The starting design was a 90-residue minibinder against an AIG2-like gamma-glutamyl cyclotransferase from Alphaproteobacteria. All structures and outcomes here were computed, and none was measured experimentally.

Target sequence: MTNRKVQVFFYGSFISLSVLEEAGIKKRAFAPACIHGYEMLMQPVANLHENGDGVVYGILANLTHEELDTLYTTHLSSFTDYEYHPEAMLVTTRGGKIVPALVYVCDNMKPEQAKTEYIEKVLKAAKSYGFPGWYIDHIESHRPLDDPKKRN

Starting design: SKYILEFLEGELADEIKKLAKPISDTEELVKVISEMIKDFLKKNGLISEEDLEELLEEIKDFIFTARKQDDDADLMAETIVYLIQKKVDN

Predicted starting complex, target first:
Amino acid sequence: MTNRKVQVFFYGSFISLSVLEEAGIKKRAFAPACIHGYEMLMQPVANLHENGDGVVYGILANLTHEELDTLYTTHLSSFTDYEYHPEAMLVTTRGGKIVPALVYVCDNMKPEQAKTEYIEKVLKAAKSYGFPGWYIDHIESHRPLDDPKKRN
Amino acid sequence: SKYILEFLEGELADEIKKLAKPISDTEELVKVISEMIKDFLKKNGLISEEDLEELLEEIKDFIFTARKQDDDADLMAETIVYLIQKKVDN
């Protein structure tokens, strides 16, 4: 009982199971899902902003507190100075269930352009889950201005 | 065909959960789940025989992995529905 798993909703690069494996998180059950009332921006990395009509797509998974520490303190801190904290949200699965999950957010992110490499990681996974075309376009819109794939 | 699966996804996930709950033996679980999925997809004409074989092998491998690490049964069911949808959509 000491390694209880908690349900977490990922919406940034951690929607990629290969990124999770690189961080030492073993393959496991997951489900594509979404949250309402937020929009996702990548400025420079994924974060949530309240938006009453917004929808954010991602995945649900169950992780231990040790695994979450690996992701959000040890692993993430080697790439960015931003700290994330968990908030509880209601998440809608593709099967139509509404479940509570932890969702990690940052309150003090300073807007900057995302890097192409980060955008590509998120895009690859998002496309593989079949997220809506408008959401894929939304992710694409975060490409930095010097990216040759940047359109409009 | 695609919207039929979207309409039934909740019911399919619930049925998978019900079937999995009393079954502790992983090989028995794979057999029961595979037969249910095979019957569902064939009856509705949603998949080719070749794609069905690939899908069932992928589901088998997933169930063994999920049981080895004691994954949540509800989330297992949702993952299986996703694998079905992905294969059918391709």

Binder helices 3 and 4 lay along the target's K27–P32 stretch. F62 and L75 rested on target A29, and D71, in the loop between the helices, hydrogen-bonded to its backbone. T79 bonded to the backbone of target F30, while Y82 reached target P32, S128 and Y129. Each trial was compared with the baseline, the best design up to that point.

## Trial 1: T65→A

Carrying T65→A, the modelled complex appeared far more stable than the starting one. In helix 3, threonine had only grazed target K27, whereas alanine packed against it. Binder Q69 traded its bond to the K27 backbone for bonds to target K5 and R28, and salt bridges to target K5 and K97 were lost. The small, helix-favoring alanine probably let the helix seat better. This became the baseline.

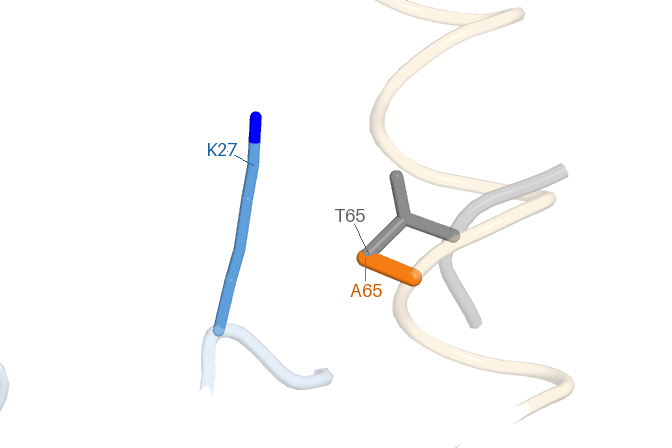
T65→A beside target K27, with the old side chain gray, the new one orange and target residues blue. In every panel, a dashed line is a polar contact in that particular model; some don't hold up in repeat predictions, and the text doesn't count them.

## Trial 2: D71→Y

With D71→Y, predicted binding was much poorer. The loop aspartate had touched target A29 and bonded to its backbone; with tyrosine, the binder could not be placed reliably. The ring may have been too bulky for this close approach. The swap was dropped.

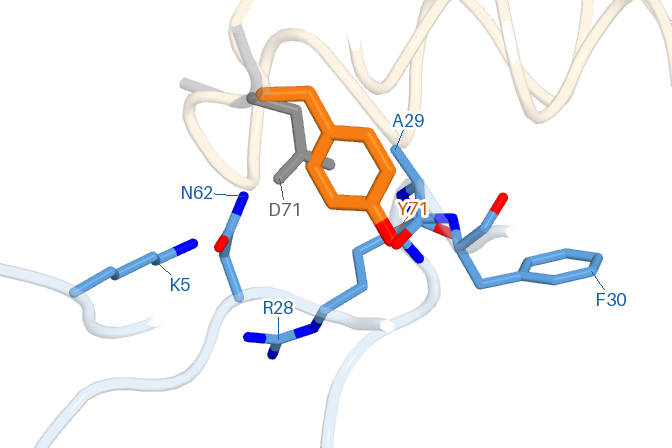
D71→Y laid onto the earlier pose, near target K5, R28, A29, F30 and N62.

## Trial 3: L75→M

The L75→M variant was a stronger predicted binder than the baseline. Methionine kept leucine's contacts from helix 4 to target A29, F30 and A31 and also reached L60. Its longer, flexible chain seemingly suited this nonpolar patch, although binder E9 lost contact with target R94. The swap was kept.

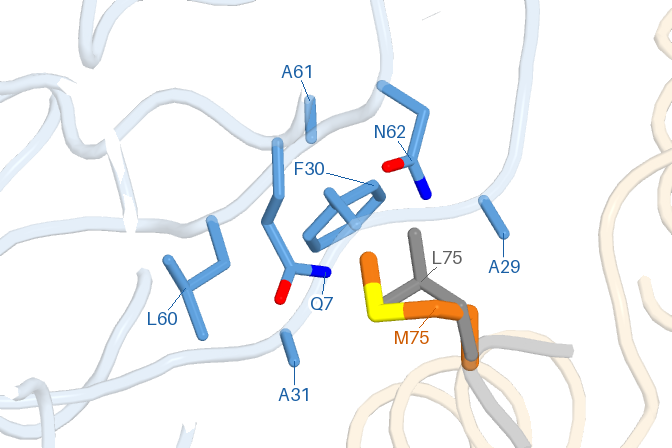
L75→M among target A29, F30, A31 and L60.

## Trial 4: T79→S

Edited by T79→S, the binder was expected to bind less strongly. Serine, like threonine, lay against target F30 and bonded to its backbone, and new polar contacts even formed elsewhere on helix 4. The contacts did not explain the decline, though losing threonine's methyl group may have loosened the fit. T79 stayed.

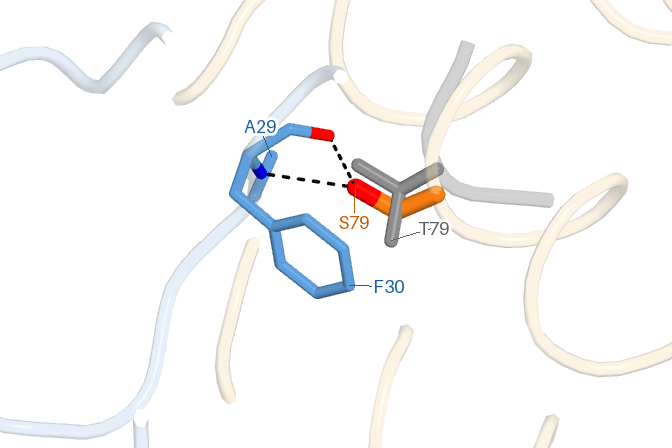
T79→S beside target A29 and F30.

## Trial 5: T79→L

The computed binding call for T79→L was a large loss, and no dependable pose emerged. Leucine lacks the hydroxyl available to bond with the target's F30 backbone, and its extra bulk probably crowded the site. The baseline stood.

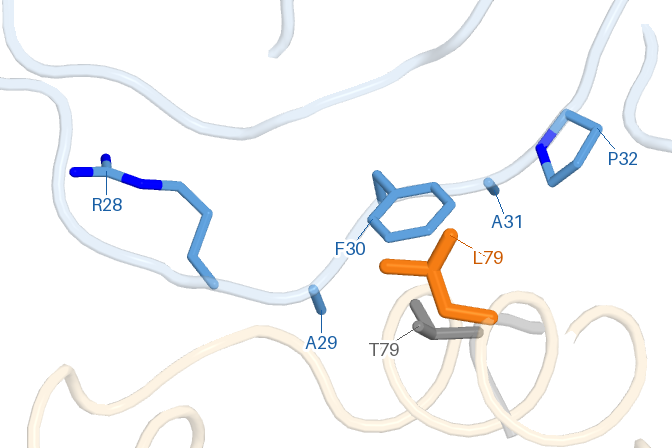
T79→L laid onto the earlier pose, along target R28 to P32.

## Trial 6: A13→L/D61→S/Q69→E

The predicted effect of A13→L/D61→S/Q69→E was an improvement. In helix 3, E69 turned glutamine's hydrogen bonds with target K5 and R28 into salt bridges, despite lying near target E67. S61 bonded to target K27, which aspartate had only brushed. In helix 1, L13 came lightly against target G95, and E9 paired with target R94. Charge complementarity plausibly helped, but no swap was isolated. All three were carried forward.

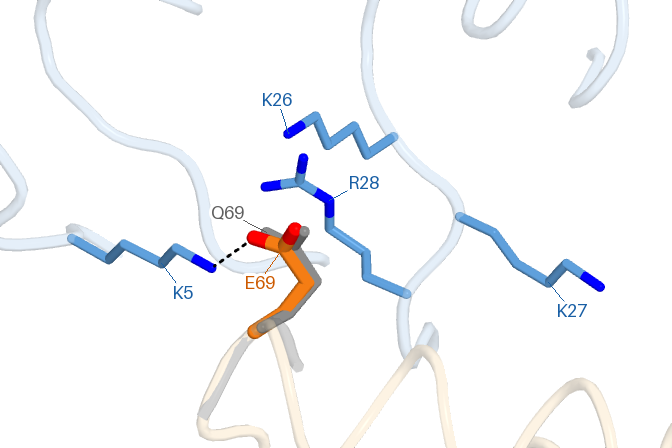
Q69→E beside target K5, K26, K27 and R28.

## Trial 7: E78→V

With E78→V, the modelled complex appeared far less stable. In this baseline, the helix 4 glutamate formed a salt bridge with target R94 and a hydrogen bond to the G95 backbone. Valine retained only the packing on target A31, and binder D74 and Q85 lost their links to target K97 and R94. A short, nonpolar chain apparently could not support this polar network. E78 was retained.

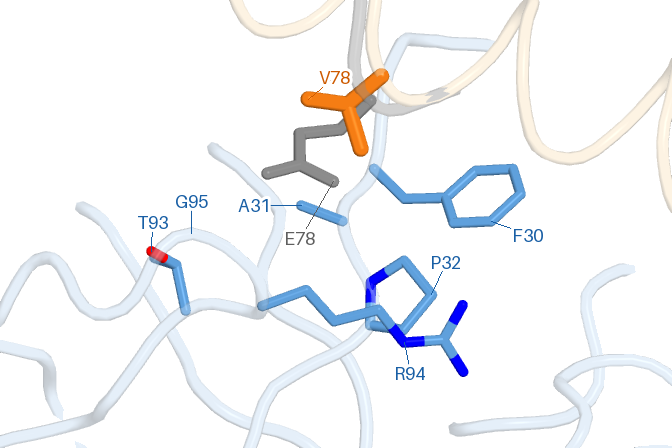
E78→V near target A31, T93, R94 and G95.

## Trial 8: E9→M/L13→A/E69→D

Once E9→M/L13→A/E69→D was made, binding was likely to be much poorer, and the binder's placement became uncertain. Methionine removed the charge that had paired with target R94, alanine shortened a chain that had skimmed G95, and aspartate had less reach toward K5 and R28. Any of these could have contributed, and the set was discarded.

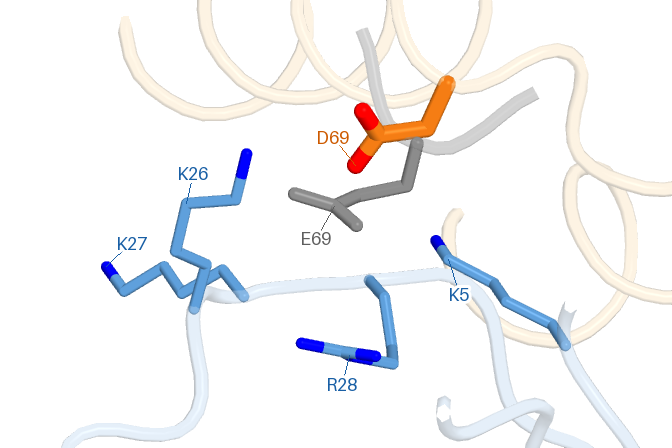
E69→D with target K5, K26, K27 and R28.

## Trial 9: M76→I/Y82→A

As a variant of the baseline, M76→I/Y82→A was a stronger binder in prediction. Both positions lie in helix 4, and residue 76 made only glancing contact with target A29 before and after. A82 gave up tyrosine's contacts with target S128 and Y129 and sat against F30 and P32. Binder F62 moved from target A29 onto K27 and F30, while A66 met A29. Less bulk may have let both helices settle, though the swaps were not separated. The pair entered the baseline.

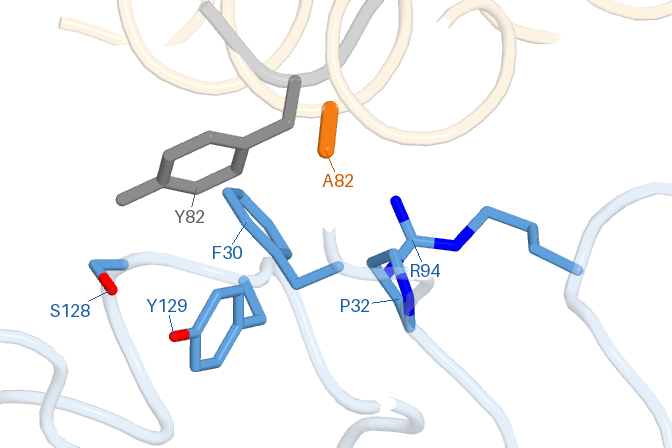
Y82→A among target F30, P32, R94, S128 and Y129.

## Trial 10: T79→S

Given T79→S, the new baseline was predicted to bind less strongly. Serine preserved the hydrogen bonds and packing with target F30, but binder F62 replaced A66 against target A29. As in trial 4, the result suggested that threonine's methyl group mattered. The swap was not kept.

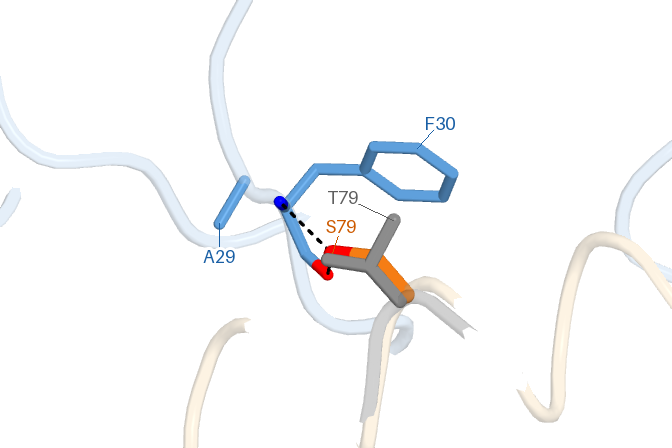
T79→S next to target A29 and F30.

## Trial 11: A82→M

For A82→M, the predicted call was a loss. Methionine kept contact with target P32 and reached Y129, but left F30. Binder F62 slipped from target K27 and F30 back to A29, which A66 no longer touched. This reversal of trial 9's rearrangement supported a preference for a small residue at 82, so alanine remained.

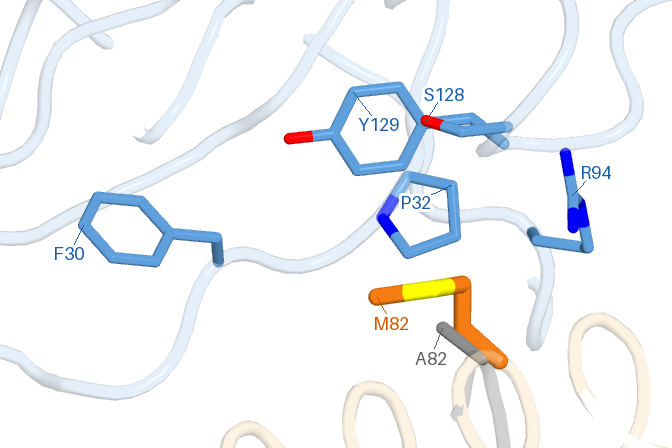
A82→M near target F30, P32, R94, S128 and Y129.

## Trial 12: A65→D

Judged against the baseline, A65→D caused a large reduction in predicted binding. Aspartate still lay against target K27 but formed no salt bridge with it. Binder S61 lost its bond to that lysine, and F62 left target K27 and F30. Like the original threonine, aspartate is larger, more polar and less suited to a helix than alanine, which may explain the cost. A65 stayed.

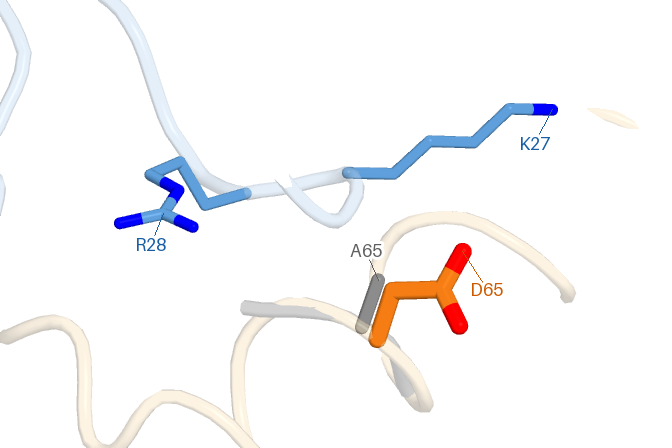
A65→D beside target K27 and R28.

## Trial 13: T79→H

Carrying T79→H, the computed complex looked much less stable. Histidine still bonded to the target's F30 backbone and also touched A29, but the main-chain-to-main-chain bond with F30 disappeared. Binder F62 left target K27 and F30, and A66 left A29. The ring probably held the two backbones apart, in keeping with the leucine result. The swap was dropped.

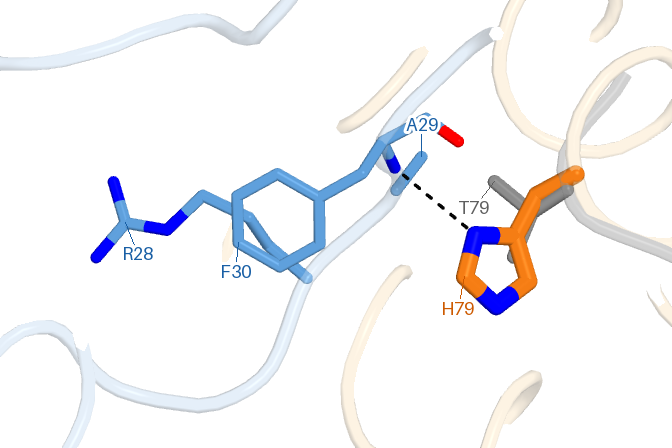
T79→H with target R28, A29 and F30.

## Trial 14: D39→N

With D39→N, binding was expected to be comparable. Neither side chain at this helix 2 position made lasting contact with the target, so removing the charge presumably mattered little. The baseline was unchanged.

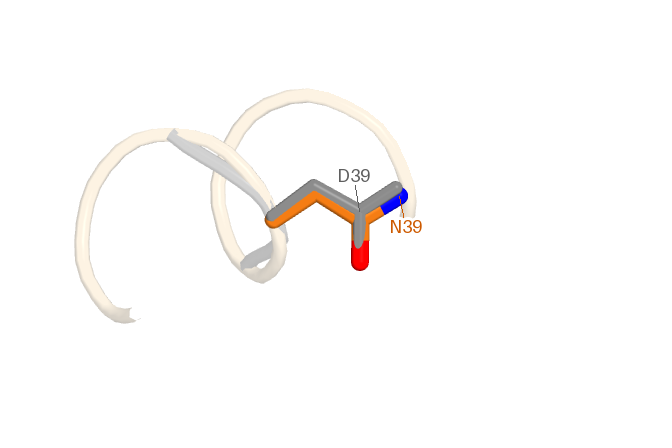
D39→N, with no target residue close enough to be drawn.

## Trial 15: D71→S

The D71→S variant was a weaker predicted binder. Serine lost aspartate's bond to the target's A29 backbone and scarcely reached that residue. Nearby, binder E69 lost its backbone bond to target K5 and its salt bridge with R28. Together with the tyrosine result, this suggested that a compact carboxylate anchored the loop. D71 was retained.

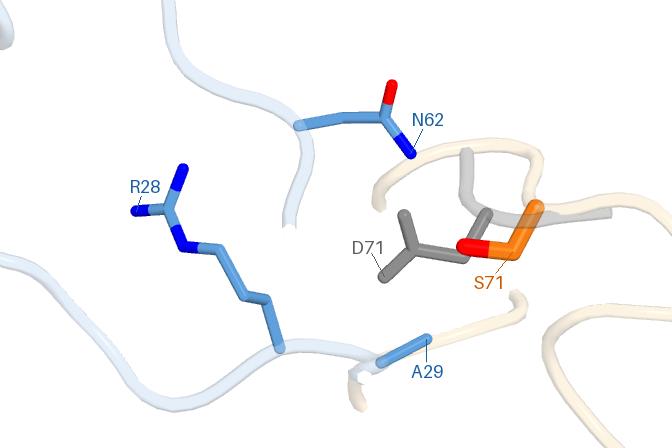
D71→S near target R28, A29 and N62.

## Trial 16: A66→L/E69→R/K86→Q

Edited by A66→L/E69→R/K86→Q, the design was predicted to bind far less strongly. R69 faced target K5 and R28 with a like charge where glutamate had formed salt bridges. L66 touched target R28 as well as A29, and Q86 added a bond to target S128 and contact with Y129. The pose shifted, pulling binder S61 and A65 off target K27. Repulsion was a plausible cause, but was not isolated. None of the swaps was kept.

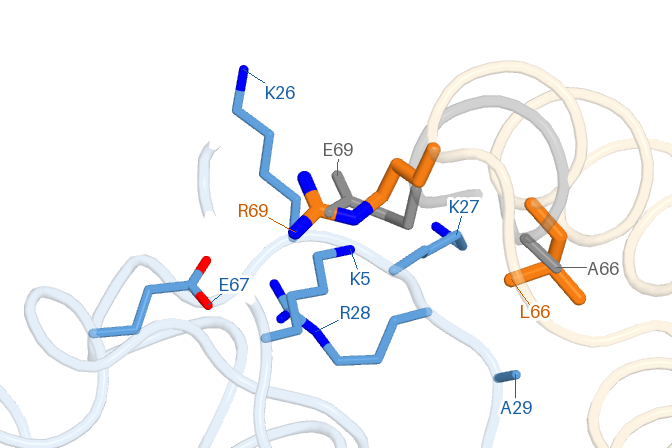
E69→R and A66→L near target K5, K27, R28, A29 and E67.

## Trial 17: F62→Y/A65→E/E78→P

The modelled call for F62→Y/A65→E/E78→P was a large loss. Y62 and E65 touched the same target residues as their predecessors. P78 stayed on target A31 but lost glutamate's hydrogen bond to T93, and proline may have distorted helix 4. Binder A66 and E69 lost contacts, while D72 gained some with target K5, A29 and N62. The cost could not be assigned to one swap, and the baseline stood.

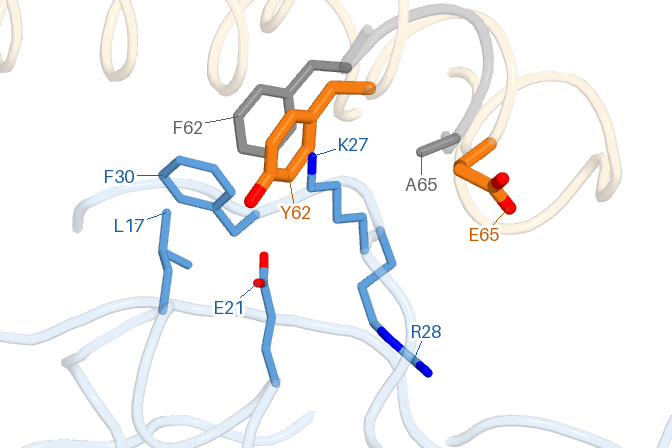
F62→Y and A65→E near target L17, E21, K27, R28 and F30.

## The final design

The best design came from trial 9 and carried A13→L/D61→S/T65→A/Q69→E/L75→M/M76→I/Y82→A. Its interface was modelled with confidence, and its predicted binding was far better than that of the starting design.

Final sequence: SKYILEFLEGELLDEIKKLAKPISDTEELVKVISEMIKDFLKKNGLISEEDLEELLEEIKSFIFAARKEDDDADMIAETIVALIQKKVDN

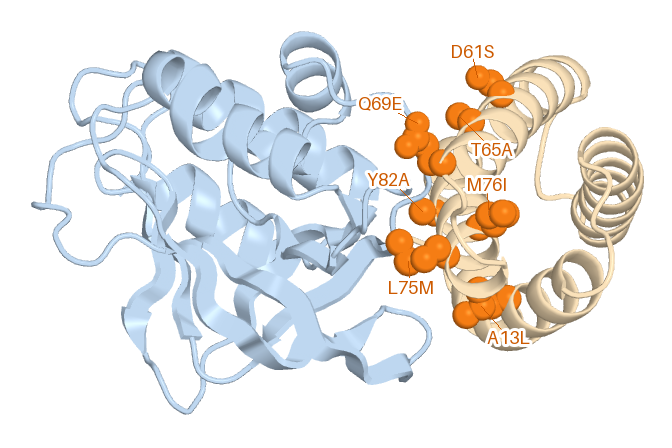
The final complex, with the target pale blue, the binder pale orange and side chains that differ from the start shown as orange spheres.

The predictions favored a close fit along target K27–P32. Single swaps supported alanine at binder position 65 against K27, aspartate at 71 against the A29 backbone, methionine at 75 on the nonpolar A29–A31 patch, threonine at 79 against F30, and alanine at 82 beside F30 and P32. Binder F62 and A66 completed this packing, though neither was tested alone.

Around that core, the predictions favored polar partners: glutamate at binder position 78 near target T93 and R94 and, on evidence from combined swaps only, glutamate at 69 between K5 and R28 and serine at 61 beside K27. They disfavored larger side chains at 65, 71, 79 and 82, trimming 71 or 79 to serine, valine at 78 and, less certainly, a positive charge at 69.